Student: The target is arsenate reductase from Pseudomonadota. What kind of site does the minibinder face?

Target sequence: MITVYGIKNCDTCRNALKALKAQGREHSFHDLRADGLSEAEVTRWLQSAGWEKLLNRRGTTWRKLPEAEREDLDEGKVKRLMLEQPTLIKRPVFEVSGEVVVGFDAAAKERLEKLCAG

Starting binder sequence: GLPNMKVEFTVKRKGLPDMDVVFEMVDDKFSIEVTADSIKEEDIEKAIDLILDKLAEEVEKRGVKGFDEYFDNRDDQFFEKLKRQLRKFIN

Predicted starting complex, target first:
């Protein structure tokens, strides 16, 4: 069972879900806006992947943050920002067998393949 | 989606080459092209940020609504296309 966290209308999330379906992989989707976000979830992802990998700097949410908020980053500050604005979390995030995979680039795809191999 | 449009501008920043950008929307599909002199790989991410800031500004000047949402649903596509374009000019 793979849990996919993301945003319903995000193209990368839709591509990931399509790929999992094409591979016959059992999965569920958790929409960060519609289904909410818990501190426990963010803590797990930060501990597993680190804040530098988890932080989405590509979207308008990051670009519109005051400069002071974007400076002097550490795990605690990033966690607070993500809980306030979940779009600061890079998407999708996968949880499978207690492991966390961030994004859907070639490296993420390779990690998912290994984790899903029986 | 976004209306058809063509946006041209130059990004100028001290320490970076001038970057000439052409952004176009045709039938809800975007294209973006960049021309620059030599750029350092370490500056590519900064260059992308500057280009996207200017693009958003230029689209807003035209009274176009919805660019932020369009971009946010496709942010990886914008970044990867710009990165690919700029990497052509690494020296």
């Amino acid at each position: 069972m793979i849990t996919v966290y993301g945003i319903k209308n995000c193209d990368t999330c839709r591509n990931a879900l399509k790929a999992l379906k094409a591979q016959g992989r059992e999965h569920s989707f958790h929409d960060l806006r519609a289904d909410g976000l818990s501190e426990a979830e963010v803590t797990r992802w930060l501990q597993s992947a680190g804040w530098e990998k988890l932080l989405n700097r590509r979207g308008t949410t990051w670009r519109k943050l005051p400069e002071a908020e974007r400076e002097d980053l550490d795990e605690g500050k990033v966690k607070r920002l993500m809980l306030e604005q979940p779009t600061l979390i890079k998407r999708p995030v996968f949880e499978v067998s207690g492991e966390v995979v961030v994004g859907f680039d070639a490296a993420a795809k390779e990690r998912l393949e290994k984790l899903c191999a029986g | 989606g976004l209306p058809n449009m063509k946006v041209e501008f130059t990004v100028k920043r001290k320490g970076l080459p001038d970057m000439d950008v052409v952004f176009e929307m045709v039938d809800d599909k975007f294209s973006i092209e960049v021309t620059a002199d030599s750029i350092k790989e370490e500056d590519i991410e900064k260059a992308i940020d500057l280009i996207l800031d200017k693009l958003a500004e230029e689209v807003e000047k035209r009274g176009v609504k919805g660019f932020d949402e369009y971009f946010d649903n496709r942010d990886d596509q914008f970044f990867e296309k710009l990165k690919r374009q700029l990497r052509k000019f690494i020296n």

Tutor: It is a patch of loops and helices rich in positive charge, with the target's R58, R63, K64 and R91 around G59 and T60, and the stretch from N9 to T12 alongside. The binder meets it with two helices bearing many acidic side chains. All structures and binding effects discussed here are computed, not measured in a laboratory.

Student: The first trial is D72→P, in the binder's second helix. What happens?

Tutor: The predicted effect is strongly negative. D72 rests against the target's T60 and hydrogen-bonds to its side chain and backbone, while its own backbone bonds to the target's R91. The proline variant has no reliable pose, but losing the carboxylate and straining the helix are both plausible costs.

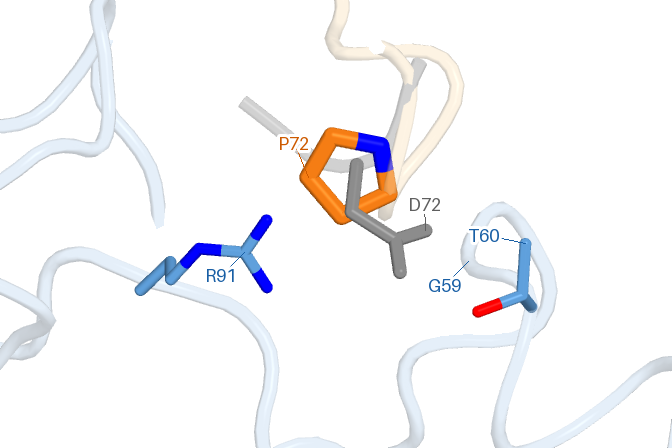
D72→P laid onto the earlier pose, with the old side chain gray, the new one orange, and target residues G59, T60 and R91 blue. Throughout, dashed lines are the polar contacts of just the one model drawn; some don't hold up in repeat predictions, and the text doesn't count them.

Student: What about Q77→H, further along that helix?

Tutor: Its predicted effect is neutral, so Q77 stays. Both side chains hydrogen-bond to the target's D11. Histidine also lies against that residue, to no evident benefit.

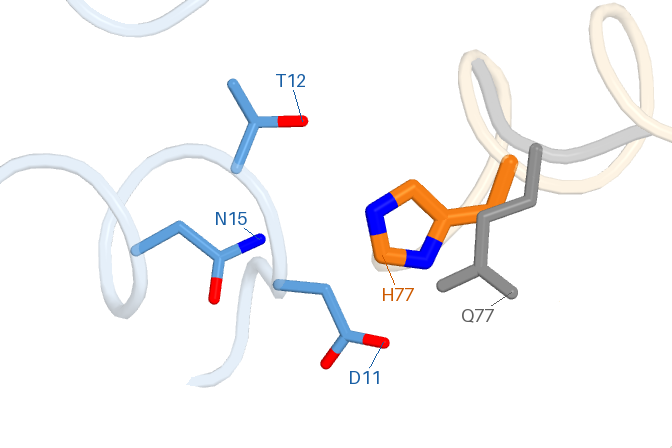
Q77→H beside target residues D11, T12 and N15.

Student: And F79→D, also in the second helix?

Tutor: This mutation has a negative predicted effect. F79 lies against the target's R58, and the aspartate variant cannot be placed with confidence. An acid might seem a natural partner for arginine, but a broad aromatic face probably suits this spot better.

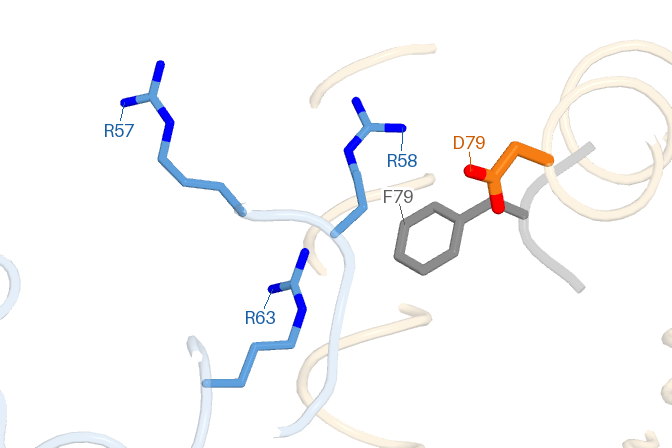
F79→D with target residues R57, R58 and R63.

Student: How does L52→Y, in the first helix, fare?

Tutor: The prediction is negative. L52 only grazes the target's R63, and no trustworthy pose emerges with tyrosine. The ring may be too bulky here, though that is an inference.

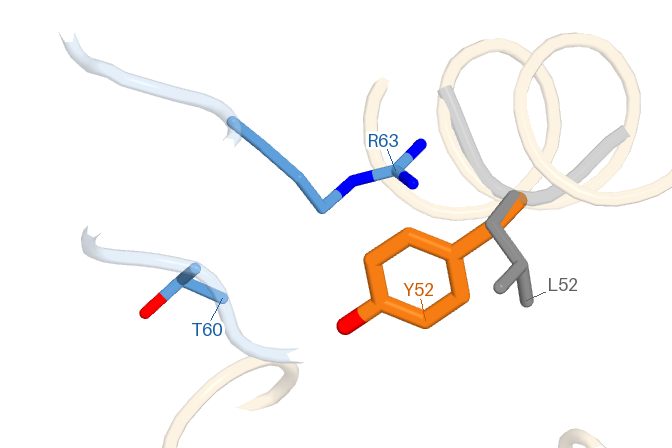
L52→Y laid onto the earlier pose, near target residues T60 and R63.

Student: What does N73→T do in the second helix?

Tutor: The predicted effect is neutral, and N73 is kept. Asparagine touches the target's N9 and makes a backbone-to-backbone hydrogen bond with its D11, whereas threonine touches the target's I7 and R33. Elsewhere, the binder's E60 gains a salt bridge to the target's K64, and the binder's D68 and D72 gain hydrogen bonds to the target's T60 and T61 backbone, respectively. The binder's D76 and E80 lose their salt bridges to the target's R58, so gains and losses may cancel.

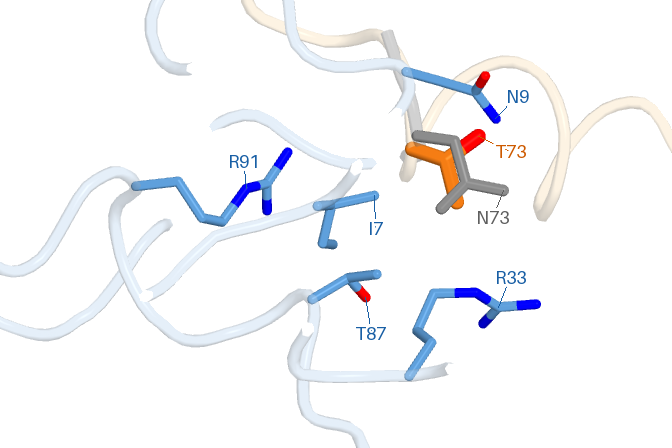
N73→T, with the old binder laid onto the new pose, among target residues I7, N9, R33, T87 and R91.

Student: What comes of D75→N, in the same helix?

Tutor: Essentially no change is predicted, so the starting design stands. Asparagine keeps the contact with the target's R58 but gives up the salt bridge to its R91. That suggests the bridge, as aspartate makes it, contributes little.

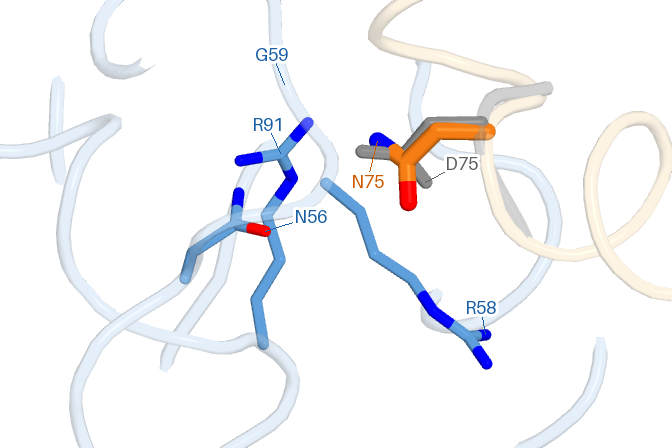
D75→N with target residues N56, R58, G59 and R91.

Student: And D75→E?

Tutor: The predicted effect is positive, making this the best design so far. Glutamate keeps aspartate's contact with the target's R58 and salt bridge to its R91, and adds a hydrogen bond to the target's N56. The extra methylene probably lets the same charged group reach its partners more comfortably.

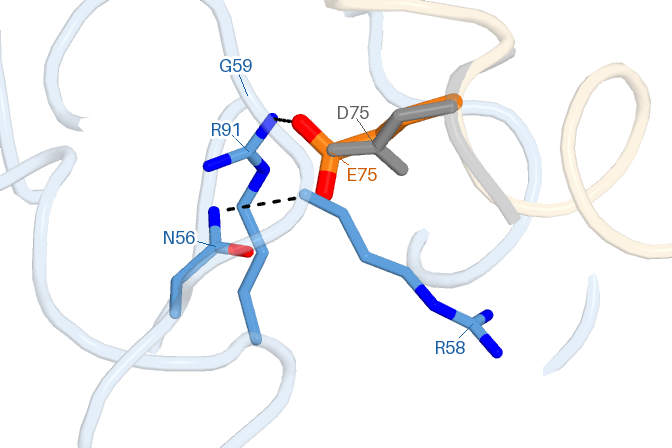
D75→E with target residues N56, R58, G59 and R91.

Student: With E75 carried forward, what does L52→I do?

Tutor: It has a positive predicted effect and joins the best design so far. In this background, leucine and isoleucine both rest against the target's R63, and the binder's D49 loses a backbone hydrogen bond to that arginine after the mutation. These contacts do not explain the gain.

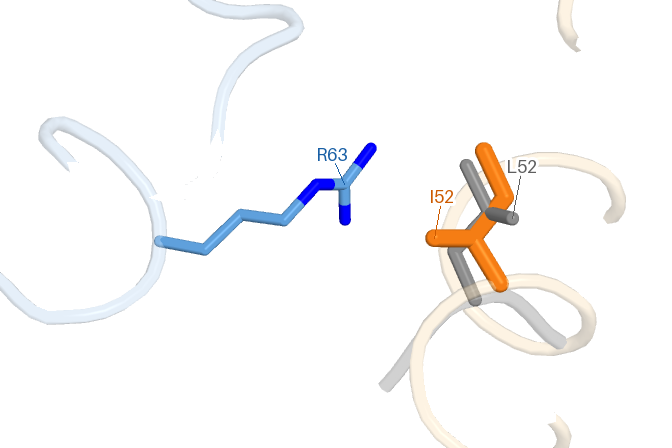
L52→I beside target residue R63.

Student: How about N73→S?

Tutor: Here the predicted effect is negative. Serine preserves the backbone hydrogen bond with the target's D11 but loses asparagine's contact with its N9. It may be too short to fill the space.

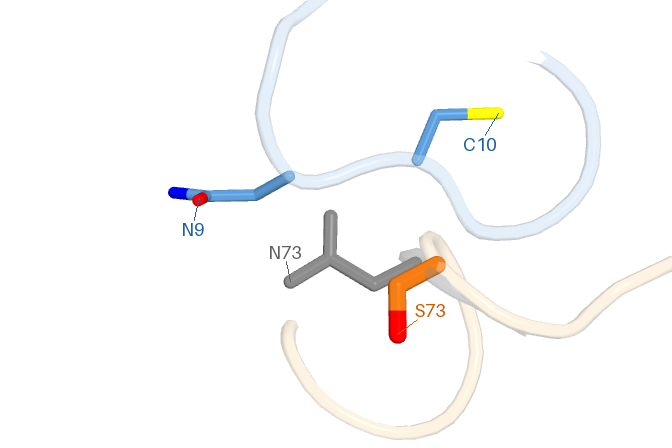
N73→S near target residues N9 and C10.

Student: What happens with D49→N, in the first helix?

Tutor: The prediction is neutral, and D49 remains. Its salt bridge to the target's R63 becomes a hydrogen bond. An uncharged polar partner seems sufficient, perhaps because the binder's D53 also pairs with that arginine.

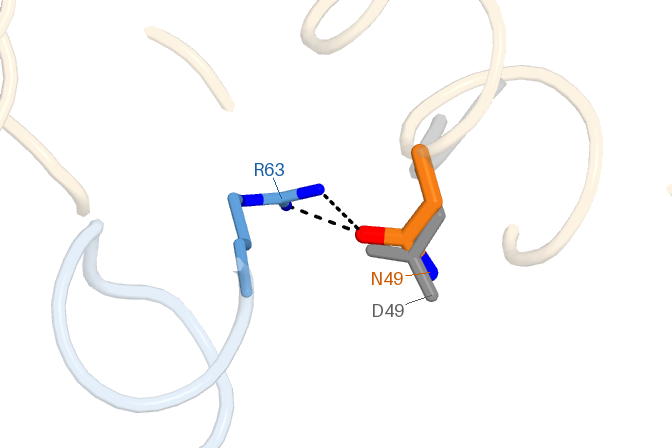
D49→N beside target residue R63.

Student: And D76→Q, in the second helix?

Tutor: That trial gives a negative predicted effect. In the best design so far, D76 hydrogen-bonds to the target's T12 and forms a salt bridge with its R58. Glutamine merely brushes the target's T12 and F104. The binder's N73 and E75 gain contacts with the target's C10 and G59, respectively, but these apparently cannot replace the lost polar links.

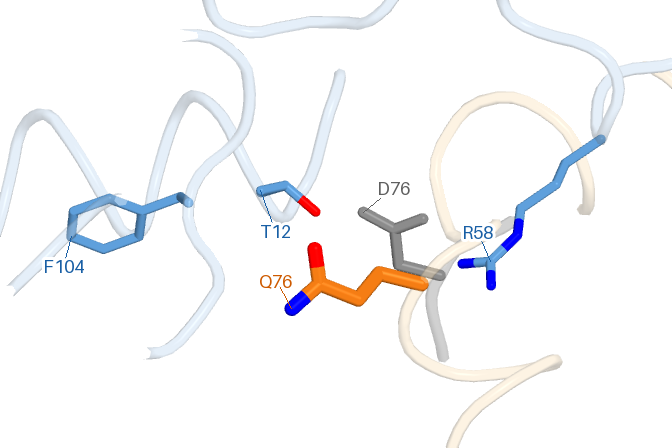
D76→Q with target residues T12, R58 and F104.

Student: What does N73→H bring?

Tutor: Its effect is predicted to be negative. Histidine retains the contact with the target's N9 and the backbone bond with its D11. It also touches the target's C10, while the binder's E75 picks up the target's G59. The contacts alone do not account for the decline.

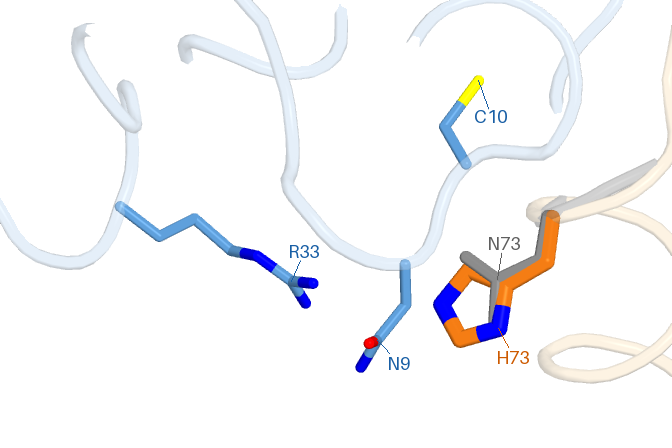
N73→H near target residues N9, C10 and R33.

Student: And N73→Y?

Tutor: The predicted effect is strongly negative. Tyrosine keeps asparagine's contacts, spreads onto the target's I7, C10 and R33, and hydrogen-bonds to that arginine. Fitting in so large a ring may carry a cost that the contacts do not reveal. Touching more of the target does not by itself improve a design.

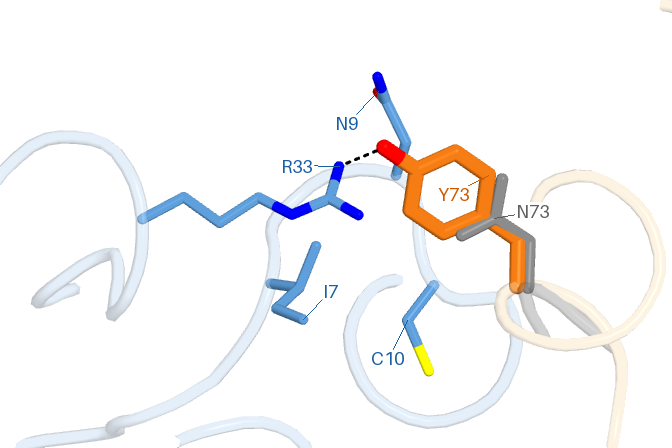
N73→Y among target residues I7, N9, C10 and R33.

Student: How does E75→V turn out?

Tutor: A large negative effect is predicted. Valine still touches the target's R58 but cannot make the hydrogen bond to its N56 or the salt bridge to its R91. The binder's D72 also loses its packing and side-chain hydrogen bond with the target's T60, and the binder's N73 leaves the target's N9. New contacts from the binder's A56, E60 and D68 to the target's T60 and K64 do not compensate. Since uncharged asparagine is tolerated in place of aspartate here, the trouble probably goes beyond charge: valine is nonpolar, and its branching near the backbone may unsettle neighbouring residues.

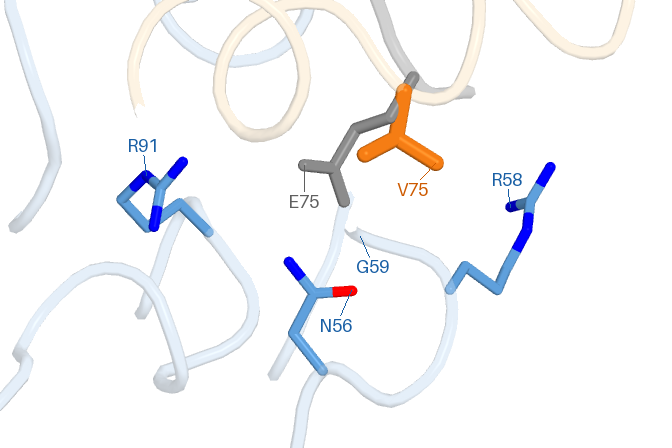
E75→V with target residues N56, R58, G59 and R91.

Student: What about N73→K?

Tutor: This mutation is predicted to be strongly negative. Lysine keeps the same contact with the target's N9 and backbone bond with its D11, so the contacts offer no explanation. A long, positive side chain may be unwelcome at such an arginine-rich site.

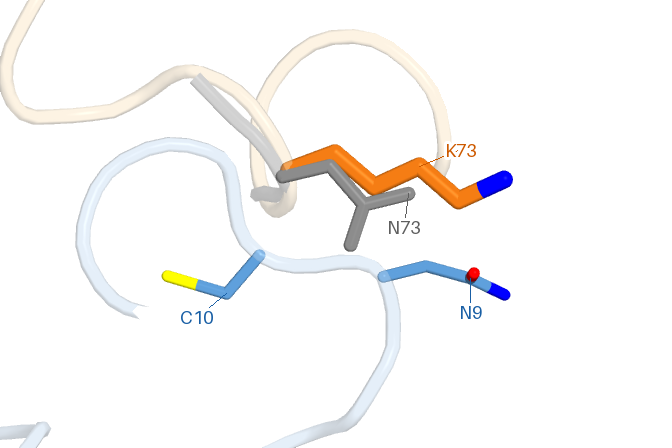
N73→K near target residues N9 and C10.

Student: What happens with A56→L, in the binder's first helix?

Tutor: The predicted effect is strongly positive, and L56 joins I52 and E75 in the best design so far. Alanine has no consistent contact with the target, whereas leucine reaches its T60. The binder's N73 also gains contact with the target's C10, and the binder's K83 no longer sits near the like-charged R58 of the target. Leucine probably fills a gap beside the threonine, whose methyl group offers a nonpolar surface.

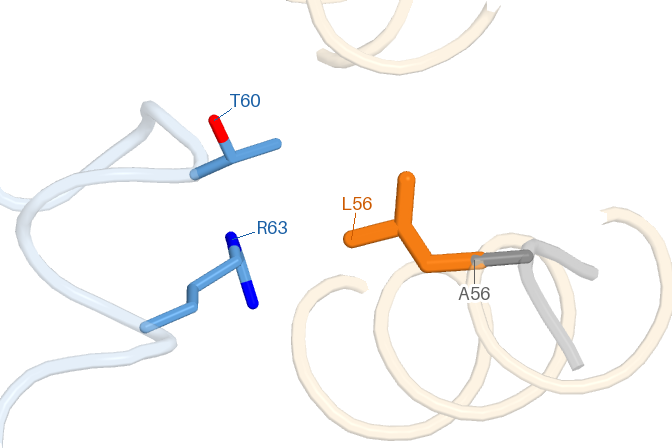
A56→L beside target residues T60 and R63.

Student: And F79→R on that design?

Tutor: The predicted effect is negative, so F79 stays. Like phenylalanine, arginine lies against the target's R58, but it brings positive charge close to that residue and the target's R63. The binder's E75 loses its bonds to the target's N56 and R91, and the binder's F71 leaves the target's G59. Repulsion and these losses plausibly outweigh a new salt bridge between the binder's E60 and the target's K64.

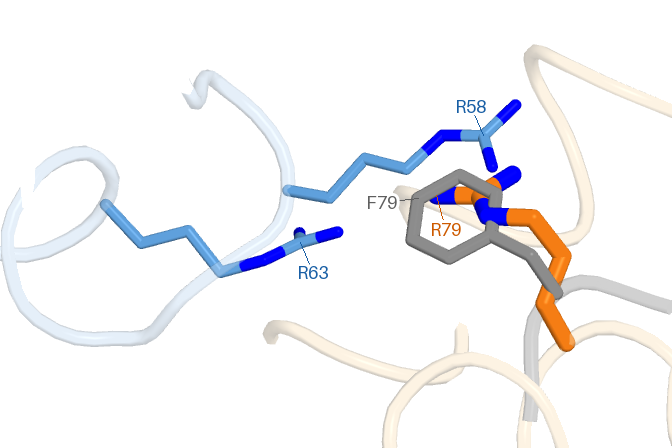
F79→R with target residues R58 and R63.

Student: Which design is best overall?

Tutor: It is L52→I + A56→L + D75→E, whose predicted effect relative to the start is strongly positive, with a confidently modelled interface.

Final binder sequence: GLPNMKVEFTVKRKGLPDMDVVFEMVDDKFSIEVTADSIKEEDIEKAIDLIIDKLLEEVEKRGVKGFDEYFDNREDQFFEKLKRQLRKFIN

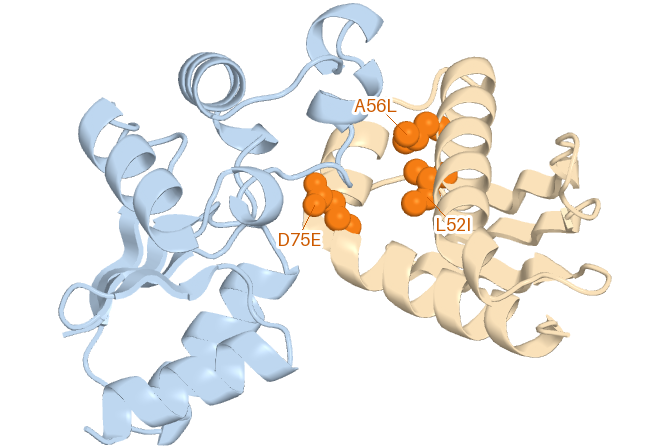
The whole final complex, with the target pale blue, the binder pale orange, and the side chains changed by L52→I + A56→L + D75→E as orange spheres.

Student: So what does this target want from a binder?

Tutor: The predictions favor well-placed acids on the binder's second helix: D72 against the target's T60, E75 reaching the target's N56 and R91, and D76 linking the target's T12 and R58. The binder's D49 and D53 pair with the target's R63, though asparagine serves about as well at 49. The binder's D68 and F71 also sit against the target's T60, but no trial tests them.

Beside the acids, the predictions favor fitted nonpolar side chains: leucine at binder position 56 against the target's T60, isoleucine at 52 against its R63, and phenylalanine at 79 against its R58. Binder position 73 suits a modest polar residue, asparagine or threonine, while 77 accepts glutamine or histidine facing the target's D11.

On the binder, they disfavor proline at 72, tyrosine at 52, valine at 75, glutamine at 76, and aspartate or arginine at 79. At 73, they disfavor serine and histidine, and especially tyrosine and lysine. Added positive charge facing this already positive site is predicted to hurt wherever it is tried.